Researcher: The target is a nuclear transport factor 2 family protein from an unclassified Bradyrhizobium, possibly just one domain of it.

Target sequence: MTVMTMPATAIPNYQDVARRYADASNAHDVGAIMAMHSDDTNYHLHGEVEIHRGRKAVTDKFTTQLKQVPDIHFALKSLHGGSDHFVFEAVITYTRNGEKSRFDGIDLITIRDGLVVSKNSYMVKAE

Starting nanobody, numbered sequentially along the chain: QVQLVESGGGLVQPGGSLRLSCAASGFTFKYEYMYWVRQAPGKGPEWLSHMYGYDGDTKYTDSVKGRFTISRDNAKNTLYLQMNSLKPDDTAVYYCVALIMNGRPHFYWGQGTQVTVSS

Computed backbone of the complex, before any changes:
């Protein structure tokens, strides 16, 4: 059986990855989010000490986060990137303890073969 | 076990139409990417179109945009390629390809179906 190599344009580019990731995140669909992550993926929400490594740990963290703030929404402000990364800037809103909060956030996301290898999230509360 | 079976190829005159089918088994159209790829004699594989399983979003290469339409029937787990205004340059083996992102990309290929556009 001859193994055919897919053309380079067949792998999702960073604009596609970012859009689909935001859509899955706003749908609160952990399955769809994790389908976009590599086997060796990691996630760090800066401000917290723990770096979550591997698909199980990242899945558990996303699951916990979405349960804690079930109305969380990410509104895209800007997107910059290249072949191996993108920076997703968003306004983040959610309700906790009856109080609505608004944050300016940045995700620095490293990609390999169209999959998220690392996600570093930074959030600051907006005035 | 992932399987992709193409059908609907054949001989058609220039300007004609064909509809290709790809029956998929071993997965459903959930988070996967589904592709149509062709390989003409003496040439490398050419990506034509794909559809993202999650939202049904589609993309096309410029050479087929407006002439070819990718679609699916989730109930039948089948992908389609409607090919209109066919030209001799469209002569190729047409493959259905699935990209399953299970922590790393895996491509699965069907056996292909021959399309010949000739007088």

Modeller: Every structure and binding effect discussed here is predicted by computation, not measured.

Researcher: The first mutant is N102R, in the binder's CDR3, where the asparagine has no lasting contact with the target. Is it predicted to bind more or less avidly?

Modeller: Far less avidly, it seems. The mutant has no reliable docking position, and the contacts don't explain why. The starting design remains the reference.

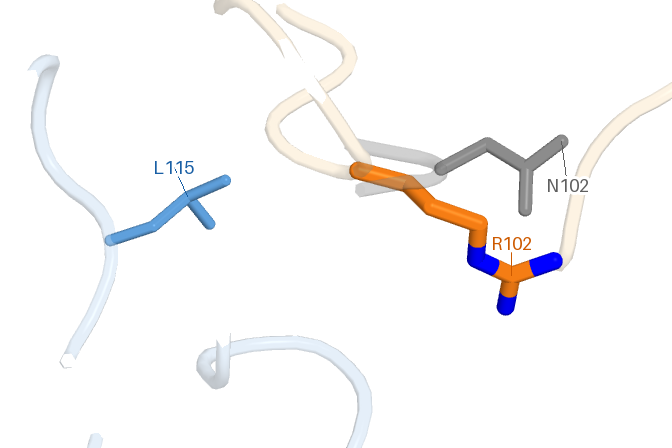
N102R near target L115, with the old side chain in gray, the new one in orange and the target's residues in blue. The close-ups each come from a single predicted structure, whose polar contacts are dashed; the discussion ignores those that don't recur across predictions.

Researcher: Also in CDR3, F107 rests against target M6 and I11. Would you label F107D beneficial, detrimental or neutral?

Modeller: Strongly detrimental, by prediction, with no dependable complex emerging. Methionine and isoleucine are nonpolar, so an aspartate here probably loses the ring's hydrophobic packing and places a charge where nothing compensates it.

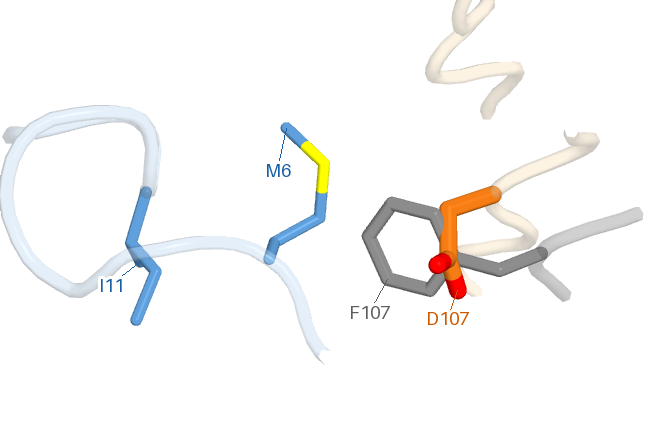
F107D with target M6 and I11.

Researcher: Y35, in CDR1, lies against target M6 and A10 and hydrogen-bonds to the A10 backbone. Is modelled binding preserved, improved or reduced following Y35L?

Modeller: Greatly reduced, and the binder's placement becomes uncertain. Leucine is hydrophobic but shorter, and has no hydroxyl. The site may need the ring, the hydrogen bond or both.

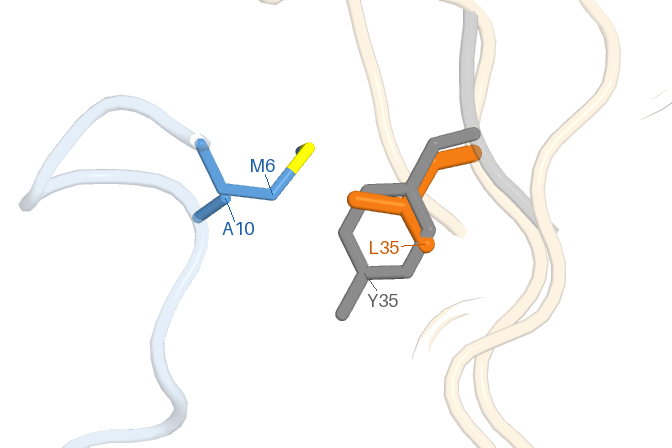
Y35L with target M6 and A10.

Researcher: P105, in CDR3, sits against D113 in a target loop. After P105R, should we expect more or less avid binding?

Modeller: More avid, by prediction, so this becomes the reference. The arginine still lies against D113 and now forms a salt bridge with it, which likely accounts for the gain. That comes despite losses elsewhere: binder Y31 gives up its hydrogen bond to the target's A32 backbone, M101 leaves target P12, and R104 loses its salt bridge to target D39.

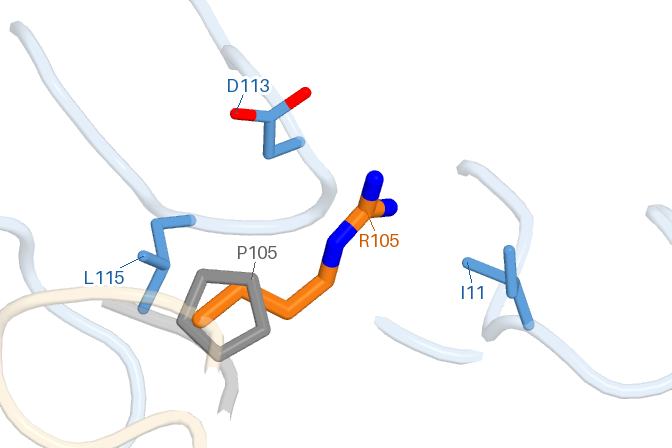
P105R with target I11, D113 and L115.

Researcher: In that reference, the binder's Y31, in CDR1, hydrogen-bonds to target D29 and touches target G31, A32 and A35. Which label fits Y31F?

Modeller: Beneficial, in the predictions, and the reference now carries both P105R and Y31F. The phenylalanine settles against target D23, A24, D29 and A32, while its backbone hydrogen-bonds to R20. Binder M101 also gains contact with target R20, and F107 with I11. Removing the hydroxyl may free the ring to find a better seat among the helical alanines.

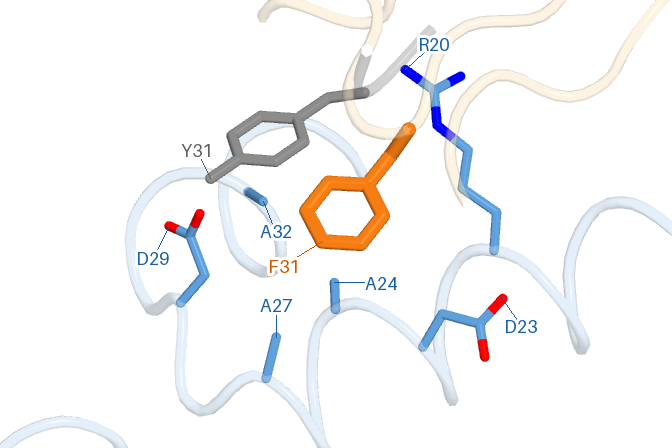
Y31F, with the old binder overlaid on the new pose, beside target R20, D23, A24, A27, D29 and A32.

Researcher: I100, in CDR3, only grazes target R20. Does I100T preserve, improve or reduce predicted binding?

Modeller: It reduces it, so the isoleucine stays. Threonine makes no persistent contact with the target. Losing so light a touch explains little, though the larger, nonpolar side chain may help support the loop.

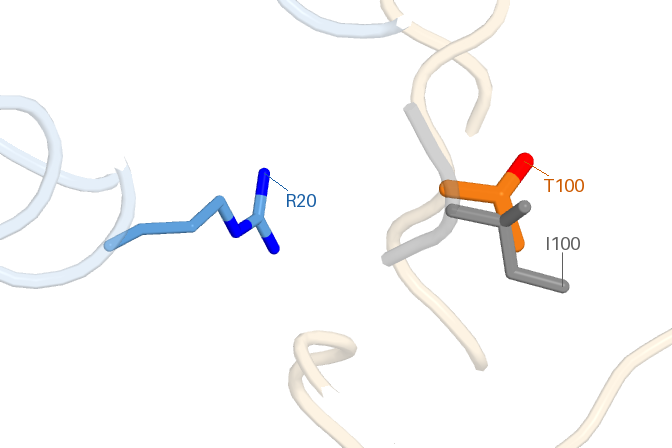
I100T with target R20.

Researcher: D55, in CDR2, just brushes target R19. With D55N, does the binder bind more or less avidly?

Modeller: Apparently neither; computed binding looks about the same, and the reference keeps its aspartate. Asparagine brushes R19 too, although binder M101 loses contact with target R20. The negative charge here seems to contribute little.

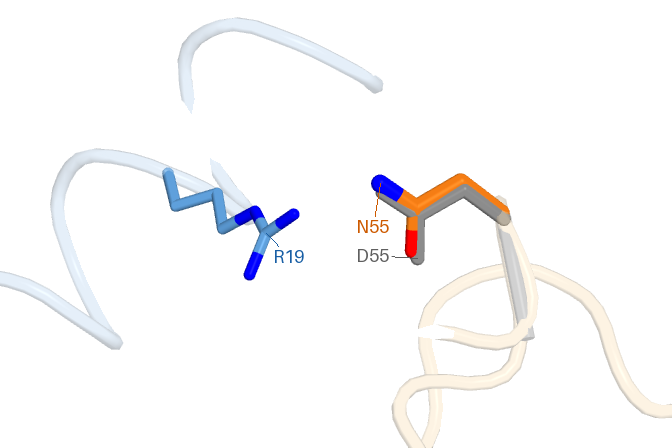
D55N with target R19.

Researcher: Back in CDR3, R105 lies against target D113 and pairs with its charge. Is R105N beneficial, detrimental or neutral?

Modeller: Detrimental, by prediction, so the arginine is retained. Asparagine only skims target D113 and G114, and the salt bridge is gone. Binder M101 also trades target L115 for A32. Since arginine beats both proline and asparagine, length and positive charge are probably what this position rewards.

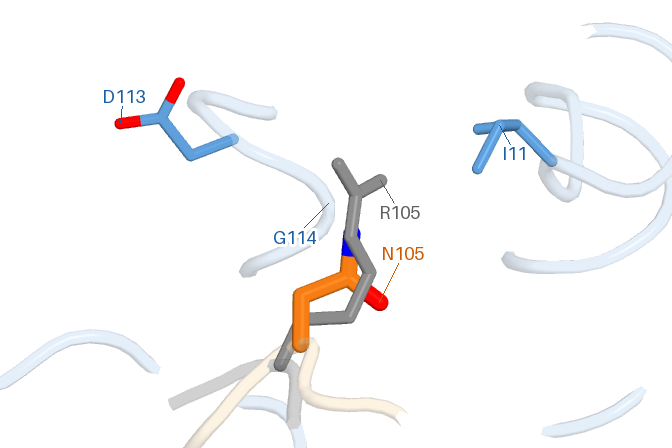
R105N with target I11, D113 and G114.

Researcher: Y52, in CDR2, covers target R19, R20 and D23 and hydrogen-bonds to D23. Is binding expected to be preserved, improved or reduced following Y52L?

Modeller: Sharply reduced in the model, which yields no trustworthy arrangement of the pair. On this charged stretch of helix, tyrosine can lay a flat face against the arginines and offer its hydroxyl to the aspartate. Leucine has neither feature, which plausibly explains the loss.

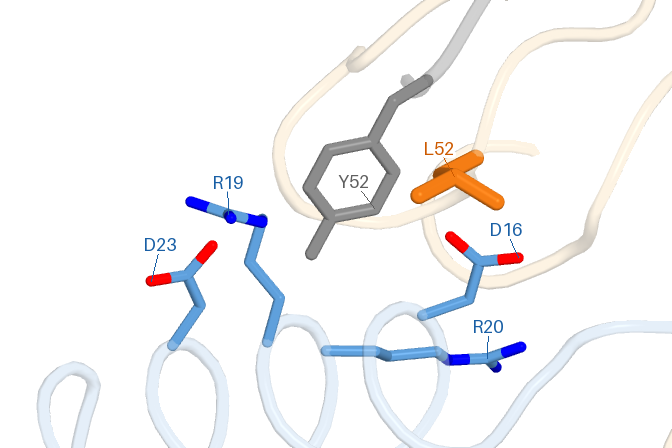
Y52L with target D16, R19, R20 and D23.

Researcher: Y33, in CDR1, leans on target D16. Is the Y33V mutant predicted to bind more or less avidly?

Modeller: Much less avidly, it seems, and no clear binding mode remains. Valine is probably too short to reach D16. The ring may also brace neighbouring binder loops, since that contact alone hardly accounts for so large a drop.

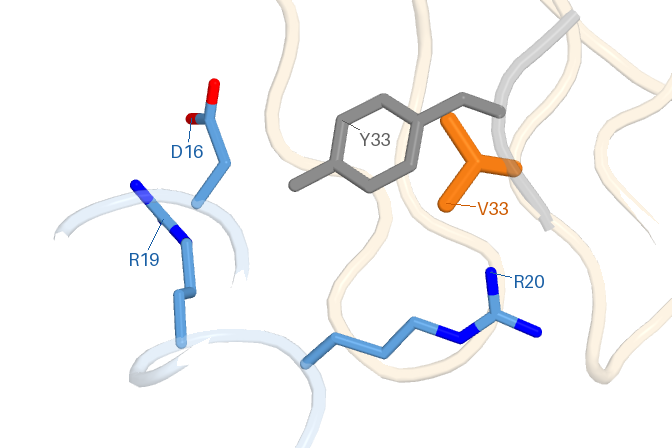
Y33V with target D16, R19 and R20.

Researcher: The binder's F31 sits against target D23, A24, D29 and A32, with a backbone hydrogen bond to R20. Choose a label for F31R.

Modeller: Detrimental, the predictions say, so phenylalanine stays. Arginine forms a salt bridge with target D29, but binder K30 loses its own bridge to that residue. The A32 contact survives, while those with D23, A24 and R20 go. Binder E32 gains a salt bridge to target R20, and Y52 gains hydrogen bonds to the R19 and R20 backbone, yet these don't compensate. With phenylalanine ahead of both tyrosine and arginine, the site seems to prefer a wholly nonpolar ring.

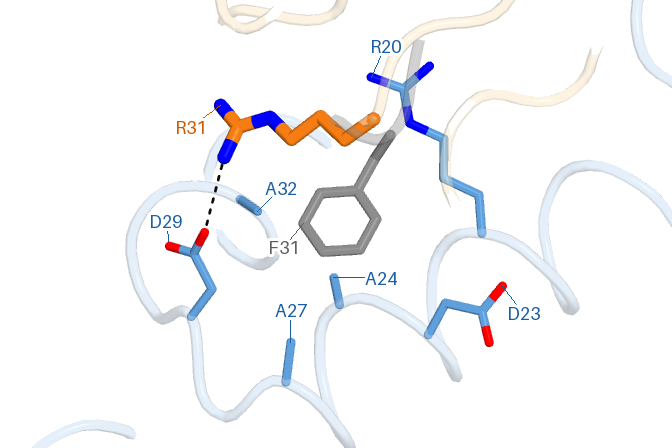
F31R with target R20, D23, A24, A27, D29 and A32.

Researcher: Return to Y52, lying across target R19, R20 and D23 and hydrogen-bonded to the last. Does Y52R preserve, improve or reduce modelled binding?

Modeller: It reduces it severely, leaving the binder without a well-defined position. Arginine could in principle pair with D23, but R19 and R20 would likely repel it. Neither replacement offers the aromatic ring or the hydroxyl, which may be why both fare so poorly.

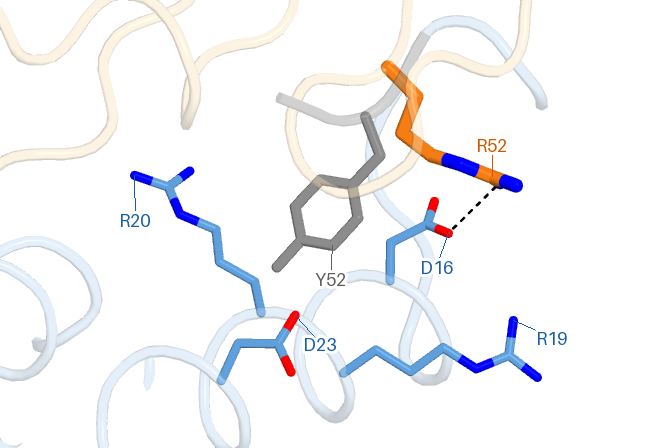
Y52R with target D16, R19, R20 and D23.

Researcher: L99, in CDR3, touches target P12. After L99W, is binding more or less avid?

Modeller: Less avid, by prediction, and the reference is unchanged. Tryptophan reaches target P12, D16 and V17, with a backbone hydrogen bond to R20, and binder E32 gains a salt bridge to R20. However, binder Y35 loses its hydrogen bond to the target's A10 backbone, and F107 moves from target I11 to P12. The extra bulk probably disturbs these neighbours, costing more than the added contacts return.

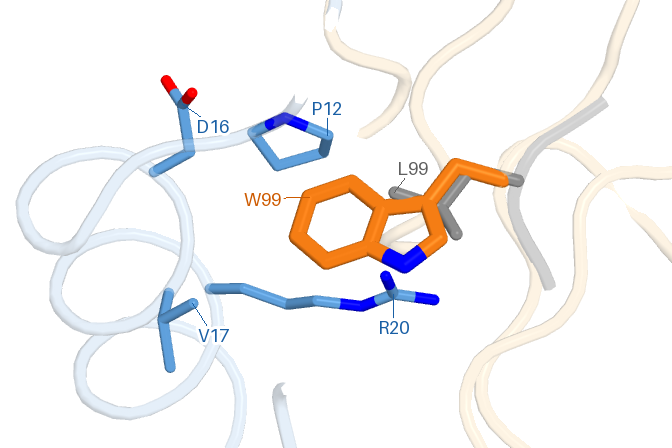
L99W with target P12, D16, V17 and R20.

Researcher: In the current reference, CDR3's N102 makes only glancing contact with target A35. How would you label N102S?

Modeller: Strongly detrimental in the predictions, with no credible docked structure. Again the contacts offer no explanation. Since both a larger and a smaller replacement fare badly, asparagine may be maintaining the shape of the loop.

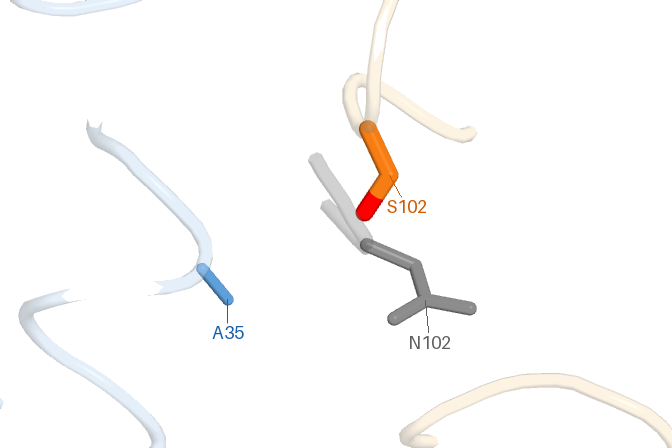
N102S with target A35.

Researcher: Its neighbour G103 makes a backbone-to-backbone hydrogen bond with target A35. Is predicted binding preserved, improved or reduced following G103N?

Modeller: Heavily reduced, and the complex can't be placed with any certainty. Glycine permits close approach and unusual backbone angles, so adding a side chain may crowd the target or distort the turn that presents this bond.

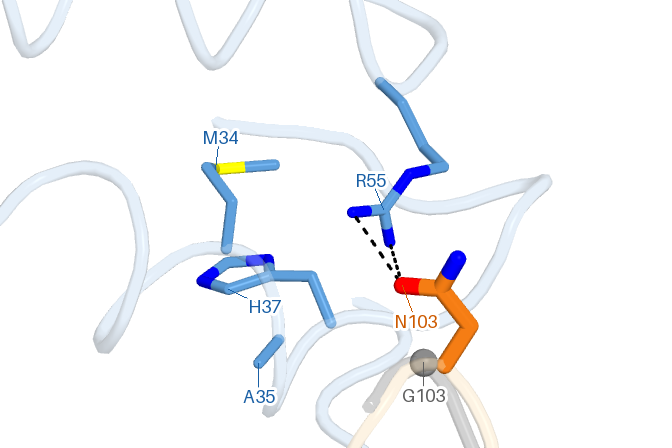
G103N with target M34, A35, H37 and R55.

Researcher: Which design comes out best overall?

Modeller: The one carrying P105R and Y31F. It is predicted to bind far better than the starting nanobody, and its interface is modelled with confidence.

Final sequence: QVQLVESGGGLVQPGGSLRLSCAASGFTFKFEYMYWVRQAPGKGPEWLSHMYGYDGDTKYTDSVKGRFTISRDNAKNTLYLQMNSLKPDDTAVYYCVALIMNGRRHFYWGQGTQVTVSS

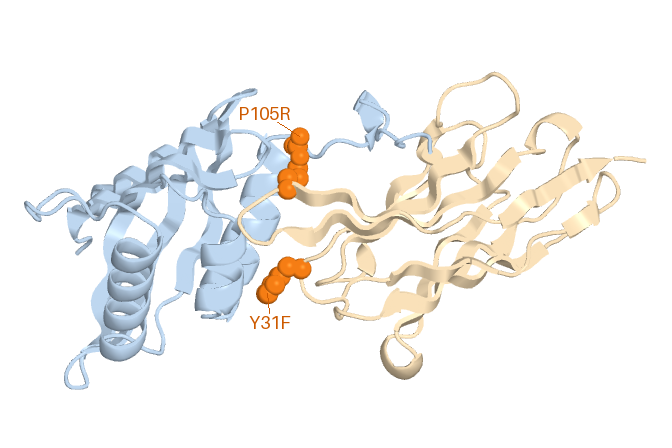
The whole final complex, with the target in pale blue, the binder in pale orange and the side chains that differ from the start as orange spheres.

Researcher: So what does this target want from a binder?

Modeller: The predictions favor hydrophobic cover for its N-terminal stretch. Binder Y35 and F107 meet target M6, A10 and I11, with Y35 also bonding to the backbone, and L99 fits against P12. Binder V37, P45, W47, Y95, V97 and W109 extend that cover, though no edit tests them.

Along the target's helices, the predictions favor aromatic rings: Y33 at D16, Y52 across R19, R20 and D23, and phenylalanine at binder position 31 against A24 and A32. Charge helps selectively. Arginine at binder position 105 suits target D113, whereas the charge on D55 appears dispensable. Within CDR3, I100, N102 and G103 are best kept, perhaps for the loop's shape.

The predictions argue against swapping those rings for smaller or charged side chains, enlarging L99, or adding a salt bridge at the expense of an existing one and the packing around it.